# Side-chain chemistry at a nanobody interface with an ABC transporter binding protein

A surface that mixes charged side chains, exposed backbone and small nonpolar patches poses a problem of balance: a binder must bury the nonpolar groups while compensating polar ones for the water they lose. Here that surface belongs to a bacterial family 3 ABC transporter substrate-binding protein, and the binder is a nanobody (VHH).

Target sequence: MLKKLSVIALTSLALATSATSFAKDSLLERINNKGVVTVGTEGTYAPFTYHDESGKLTGYDVEVTRAVAEKLGIKVEFKETNWDSMLAGLKAGRFDLVANQVALTTPERQAIFDKSESYNWSGAVLVAPKDETRIHKVEDVKGLRAAQSLTSNYGELAQKYGAKLVPVDGLAQSIKVIETKRADFTFNDSLAILDYIKKNPKSDLKIFWESDDKVGAGLVVDKGNDEALSKISNAIIELRNEGKLKALGEQFFGRDVSVK

Starting nanobody: EVQLVESGGGVVQPGGSLRLSCAASGFTFSDYENFWYRQAAGIERELIASIIFGGVTYYVDSVKGRFTISRDNSENTMYLQMNSLRAEDTGLYYCATVLSGTGQELSVWGQGTLVTVSS

The two are predicted to dock like this:
Amino acid sequence: MLKKLSVIALTSLALATSATSFAKDSLLERINNKGVVTVGTEGTYAPFTYHDESGKLTGYDVEVTRAVAEKLGIKVEFKETNWDSMLAGLKAGRFDLVANQVALTTPERQAIFDKSESYNWSGAVLVAPKDETRIHKVEDVKGLRAAQSLTSNYGELAQKYGAKLVPVDGLAQSIKVIETKRADFTFNDSLAILDYIKKNPKSDLKIFWESDDKVGAGLVVDKGNDEALSKISNAIIELRNEGKLKALGEQFFGRDVSVK
Amino acid sequence: EVQLVESGGGVVQPGGSLRLSCAASGFTFSDYENFWYRQAAGIERELIASIIFGGVTYYVDSVKGRFTISRDNSENTMYLQMNSLRAEDTGLYYCATVLSGTGQELSVWGQGTLVTVSS
Repeated sequence: MLKKLSVIALTSLALATSATSFAKDSLLERINNKGVVTVGTEGTYAPFTYHDESGKLTGYDVEVTRAVAEKLGIKVEFKETNWDSMLAGLKAGRFDLVANQVALTTPERQAIFDKSESYNWSGAVLVAPKDETRIHKVEDVKGLRAAQSLTSNYGELAQKYGAKLVPVDGLAQSIKVIETKRADFTFNDSLAILDYIKKNPKSDLKIFWESDDKVGAGLVVDKGNDEALSKISNAIIELRNEGKLKALGEQFFGRDVSVK
Repeated sequence: EVQLVESGGGVVQPGGSLRLSCAASGFTFSDYENFWYRQAAGIERELIASIIFGGVTYYVDSVKGRFTISRDNSENTMYLQMNSLRAEDTGLYYCATVLSGTGQELSVWGQGTLVTVSS
């Protein structure tokens, strides 16, 4: 009958046509359907996430993420943003993953985000001029001037050891204020410092102390993505077993950084 | 010196309201992730609310709709407005901030303020 046909057809067709504007698929659905996954990264933090001389986004975290995407058969779209917007953007759904040396070492962050299998390990180092004579152990920084970013844990670490903070906006400025004798030392990530020294062989900087506490960086997701995260973690494990993470570590750092 | 100080705890009847404050010194709240936790006697601390970068908020289900986290950036103070209080809300309330951006992460905690919900 005409009324039955018009009701059934219009209802079915309307549902079919409106489904295209409904495409807020879950992260798991987009992985399973071989779709696009969005990844937040800074793009200003060599050698982890940065632009090479040709202007291409690259770095250890970026290339690990591309290798994970290839393993899963998905596409990734990077969203470059400042660190101070990174975790808020993840929580707000502006991107699906974060690839930015995030370790999630505190219960507070673990309560609101989840991390994949670690793709690298690093720890804190103490850096000062080679001619520094006051520092023989980390406790010797008491009363010295630490160049530290307020957006990292290294300022708190310096205060824990009784140093005086000289606020800076990042590693490059930390090194400048040390070189101009406006600060005495800085704490930073071991891999970032090794990369700086490798790229600047005339630098008068030296590592005076390395923490025994290593942390693992991974891809970070919002809560509620356990199965998607399991697939991502399995991809990272496969890449490690195949030697891909070792090859990337050698490319960016001159060593394998994928094992603790 | 980096410090968090809670205030505003007290005794209140079921169905009542309290407003907790957390004052920060040595850093700017809006630059970091900020949390309220509570600890009932004999139980581990539990996250109850957070306000993170960009003012994005999160609540556990047990307080959703009753508690509101907010921040006054001009006073560098975070608040927890607690409405429709229940006996199960009794506990020591802590504010916390994660100061690290990447790599190793460190947390700063206040000393706590006691909330007692009793008839």

All structures are computed predictions, and all outcomes come from evaluating their interfaces rather than from experiments. Numbering is sequential along each chain, with no antibody scheme, and swaps always refer to the nanobody.

## CDR1 and CDR2 beside a target helix

The first variant is Asp31Arg + Phe53Glu. In the starting nanobody, Asp31 of CDR1 has no consistent partner, and Phe53 of CDR2 rests against target Asp84. The pair is predicted to be beneficial and becomes the running best. Arg31 also lacks a consistent partner here, while Glu53 stays against Asp84. These contacts do not explain the gain, and neither swap can be credited alone.

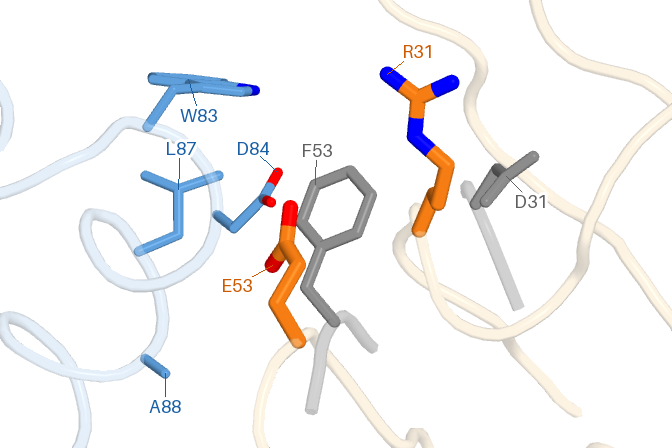
Asp31Arg + Phe53Glu near target Trp83, Asp84, Leu87 and Ala88, with old side chains in gray, new ones in orange and target residues in blue. The close-ups each come from a single predicted structure, whose polar contacts are dashed; the text goes by what most predictions agree on, which may be fewer bonds.

Val56Ile enlarges a CDR2 residue that lies against target Ala88 and Lys91. This swap is predicted to be beneficial and is carried forward. Isoleucine keeps both contacts and reaches target Ala92, while binder Glu53 gains contact with target Ser85. The extra carbon may improve packing along the helix in this particular context.

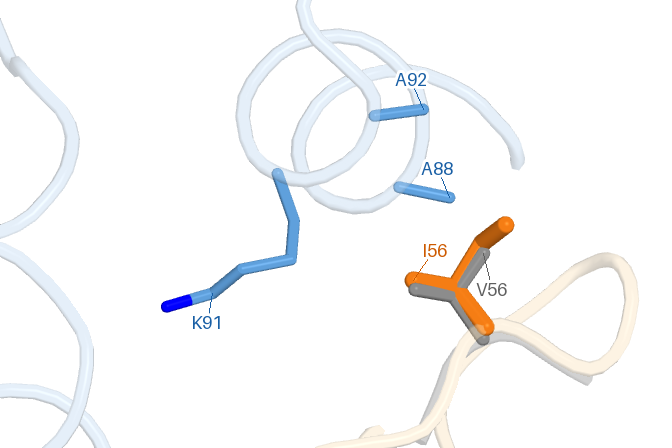
Val56Ile with target Ala88, Lys91 and Ala92.

## CDR3 against the target loops

Glu105Asp shortens a CDR3 side chain while keeping its charge. The glutamate hydrogen-bonds to the backbone of target Leu104, Thr105 and Thr106 and forms a salt bridge with target Arg109. The change is predicted to be strongly deleterious, so the running best stands. The variant cannot be placed reliably on the target. Aspartate is probably too short to satisfy the whole network at once.

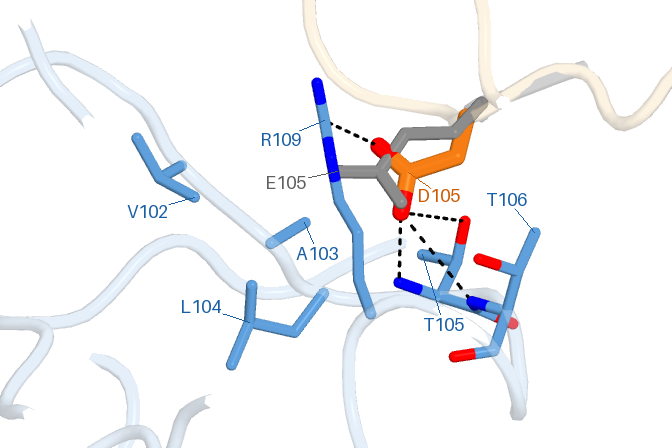
Glu105Asp beside target Leu104, Thr105, Thr106 and Arg109.

Gly103Glu adds an acidic side chain where the binder only grazes target Ala103, Thr105 and Val215. Its predicted effect is deleterious, and glycine stays. The glutamate hydrogen-bonds to target Tyr45 but also sits against the negatively charged target Asp189. Nearby contacts shift, and binder Glu105 loses its backbone hydrogen bond to target Thr105. Repulsion and loop rearrangement plausibly outweigh the new bonds.

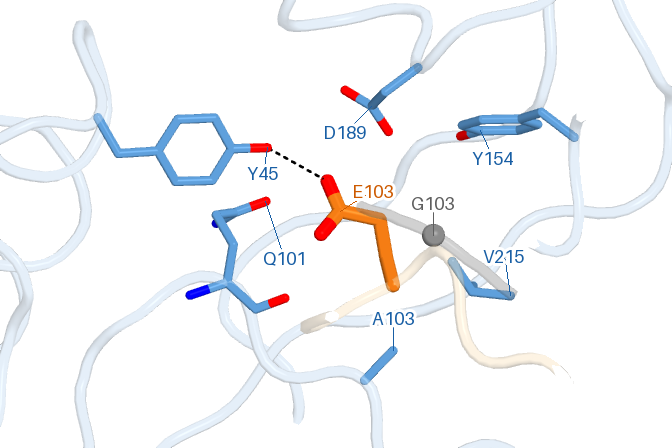
Gly103Glu among target Tyr45, Gln101, Asp189 and Val215.

Leu99Asp replaces a CDR3 leucine that leans on target Thr151. The variant is predicted to be strongly deleterious and is set aside. No dependable binding geometry emerges. A likely cause is the exchange of a nonpolar contact for a charge that is costly to remove from water.

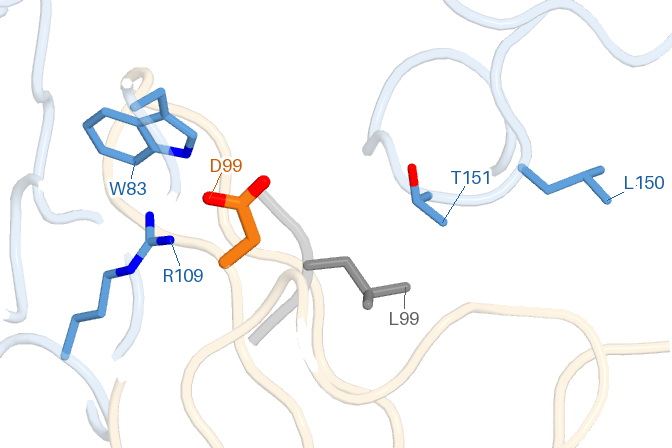
Leu99Asp overlaid on the earlier design's pose, with target Trp83, Arg109, Leu150 and Thr151.

## CDR2 near target Asp84

Glu53Gly removes a side chain that touches target Asp84 and Ser85 and hydrogen-bonds to the serine. The swap is predicted to be beneficial, giving a running best with Arg31, Gly53 and Ile56. Glycine makes only marginal contact with target Asp84 and Ala88. Relief of repulsion between neighboring acids may be worth more than the lost hydrogen bond, and glycine's backbone freedom could also suit the loop.

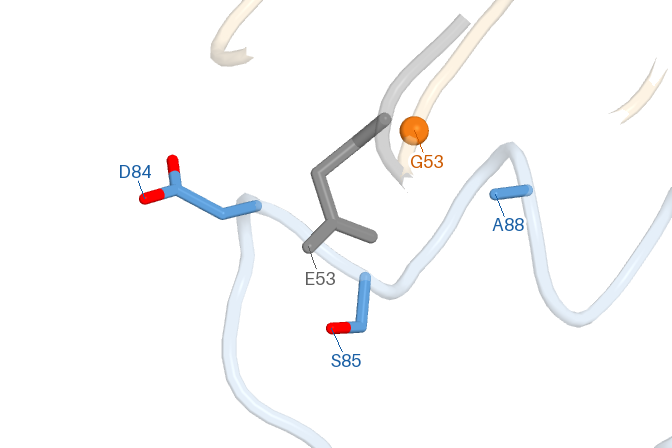
Glu53Gly with target Asp84, Ser85 and Ala88.

## CDR3 around target Glu108 and Arg109

Glu105Asp now appears in the Gly53 background, where the glutamate still links the backbone of target Leu104, Thr105 and Thr106 with target Arg109. The prediction is again strongly deleterious, and glutamate is retained. This time the modelled aspartate keeps the salt bridge and bonds to both threonines, but loses Leu104. Binder Trp109 also loses its hydrogen bond to target Glu108. Reach therefore appears to matter even when charge is preserved.

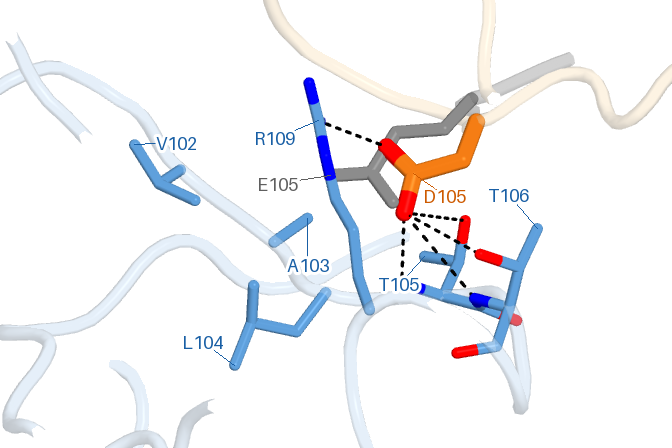
Glu105Asp with target Val102 through Thr106 and Arg109.

Ala96Phe places an aromatic ring at the base of CDR3, where alanine just brushes target Glu108. It is predicted to be strongly deleterious and is not kept. The complex has no trustworthy arrangement, possibly because the ring crowds the interface or the residues supporting the loop.

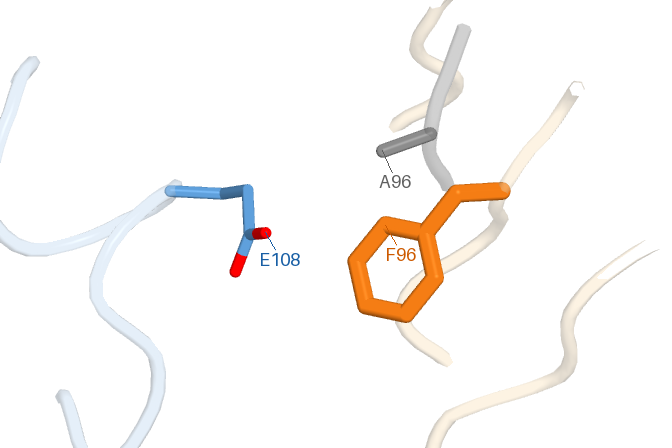
Ala96Phe near target Glu108.

Val98Ile adds a carbon to a CDR3 residue nestled against target Thr106, Glu108 and Arg109. A strongly deleterious effect is predicted, leaving valine in place. Isoleucine touches the same residues, so the contacts do not explain the loss. A tight steric fit is one possibility.

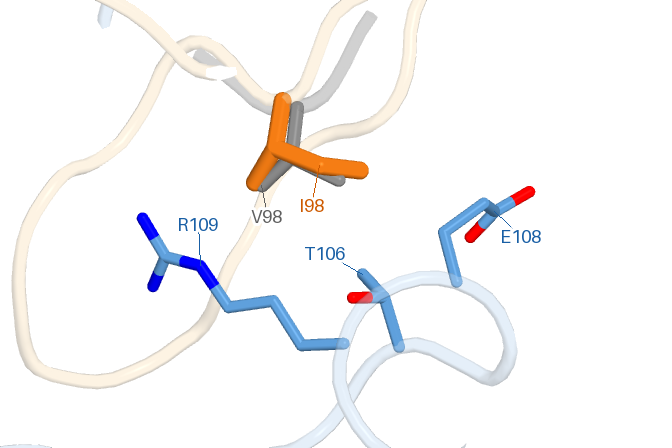
Val98Ile against target Thr106, Glu108 and Arg109.

## The patch around target Ile112

In Phe35Tyr + Ile52Phe, the original Phe35 contacts target Glu108 and Ile112, and Ile52 contacts target Ala88 and Lys91. Together the swaps are predicted to be neutral, and the running best is unchanged. Tyr35 keeps the same partners and Phe52 adds target Leu87, Ile112 and Phe113, but binder Ile56 loses target Lys91 and Ala92. The gains and losses may cancel.

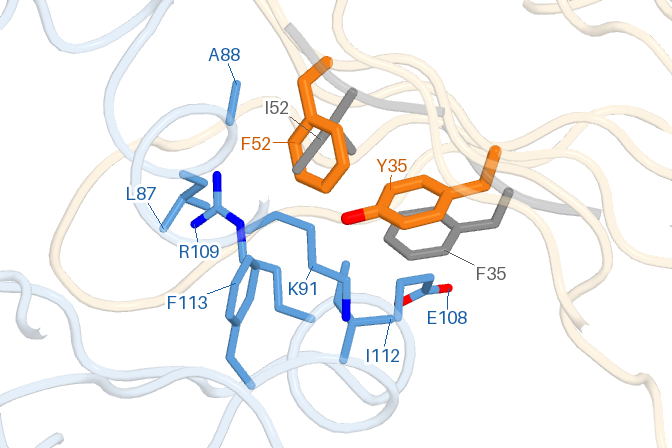
Phe35Tyr + Ile52Phe with target Leu87, Lys91, Glu108, Ile112 and Phe113.

## The flanks of CDR3 and neighboring CDR1

Leu106Val shortens a CDR3 side chain that lies along target Ser152 and Asn153. The swap is predicted to be strongly deleterious, and leucine remains. The variant's position on the target is uncertain. Valine branches closer to the backbone and may fail to reach this surface or may distort the loop.

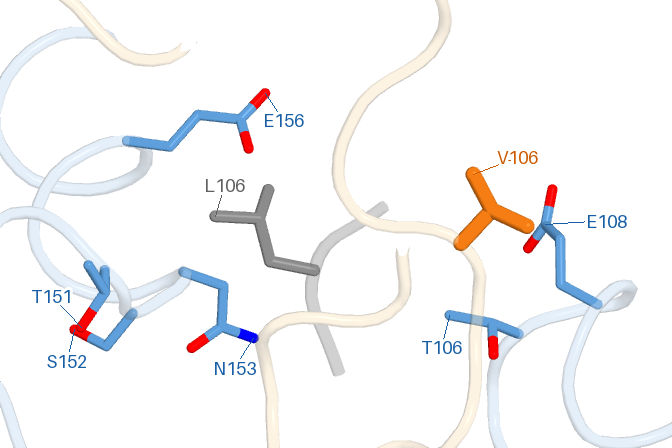
Leu106Val overlaid on the earlier design's pose, near target Ser152, Asn153 and Glu156.

Glu33Lys + Thr102His alters CDR1 and CDR3. Binder Glu33 touches target Leu87 and forms a salt bridge with target Arg109, while binder Thr102 hydrogen-bonds to target Tyr45 and Tyr154 and contacts target Asp189. The combination is predicted to be strongly deleterious and is dropped. It yields no reliable complex. Lysine facing arginine would plausibly turn attraction into repulsion, but the bulkier histidine could also contribute.

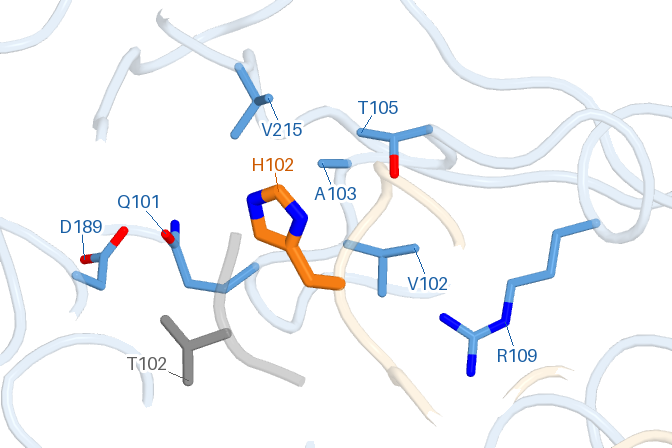
Thr102His overlaid on the earlier design's pose, with target Gln101, Arg109, Asp189 and Val215.

Val98Tyr substitutes an aromatic residue for the valine against target Thr106, Glu108 and Arg109. This variant is predicted to be strongly deleterious, so valine stays. No well-defined binding mode results. Together with the isoleucine variant, this suggests little room for anything larger than valine.

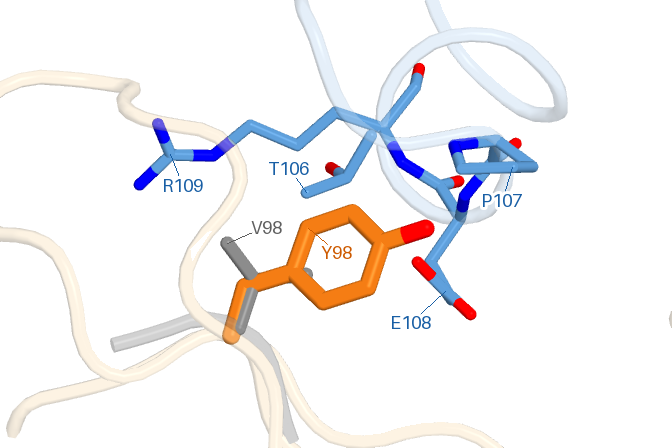
Val98Tyr overlaid on the earlier design's pose, with target Thr106, Pro107, Glu108 and Arg109.

## CDR1 and CDR2 across the target helices

Phe35Leu + Ile52Tyr changes the phenylalanine against target Glu108 and Ile112 and the isoleucine against target Ala88 and Lys91. The predicted outcome is strongly deleterious, and neither swap is kept. The nanobody has no convincing placement. Losing the ring at position 35 or accommodating tyrosine at 52 could be responsible, and the pair does not separate these causes.

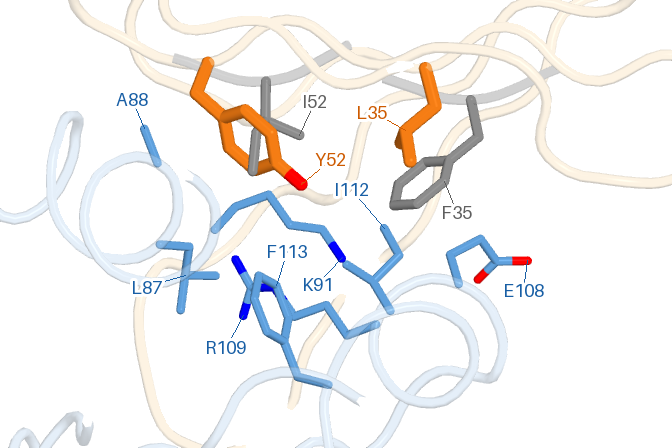
Phe35Leu + Ile52Tyr with target Ala88, Lys91, Glu108 and Ile112.

Ile56Val restores the starting residue where isoleucine now touches target Lys91 and Ala92. It is predicted to be beneficial and becomes the running best. Valine contacts target Ala88 as well as Lys91 and Ala92, and binder Ile52 gains target Ile112. Because the opposite swap is favored when the binder carries Glu53, the preferred size may depend on how the rest of CDR2 settles against the helix.

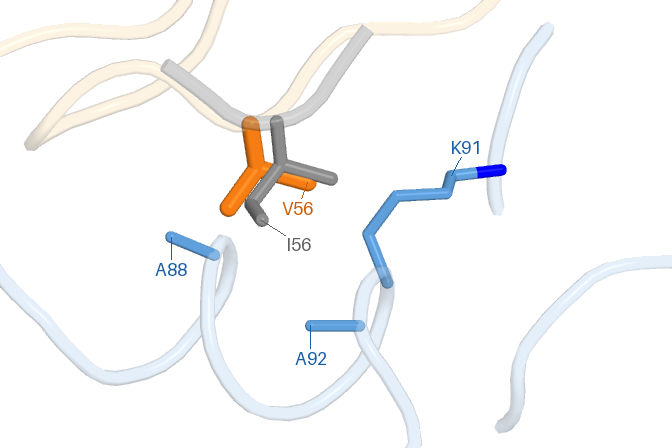
Ile56Val with target Ala88, Lys91 and Ala92.

## The interface as a whole

The best design overall is: EVQLVESGGGVVQPGGSLRLSCAASGFTFSRYENFWYRQAAGIERELIASIIGGGVTYYVDSVKGRFTISRDNSENTMYLQMNSLRAEDTGLYYCATVLSGTGQELSVWGQGTLVTVSS

It differs from the start by Asp31Arg + Phe53Gly, a combination predicted to be strongly beneficial. Its interface is modelled with confidence and includes a salt bridge from binder Arg31 to target Asp84, although no variant isolates that arginine's contribution.

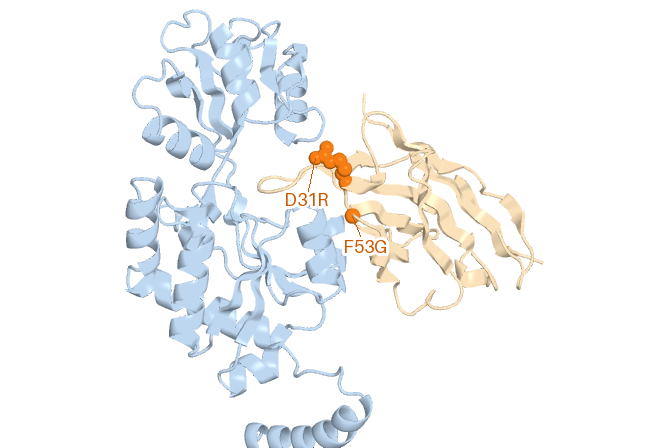
The final complex, with the target in pale blue, the binder in pale orange and side chains that differ from the start as orange spheres.

The predictions favor a binder anchored by CDR3. Its Glu105 needs the length to join the target's Leu104 to Thr106 backbone with target Arg109. Around it, the preferred binder residues are small Ala96, compact Val98, nonpolar Leu99 and Leu106, and Gly103. Binder Glu33 facing target Arg109 and an aromatic residue at binder position 35 also appear useful, though that evidence comes from paired swaps.

Along the helix bearing target Asp84 and Lys91, the predictions favor glycine at binder position 53 and nonpolar side chains at 52 and 56, with valine or isoleucine at 56 according to context. They disfavor acids beside target Asp84 or Asp189, aspartate at binder position 99, extra bulk at 96 or 98, and shorter side chains at 105 or 106.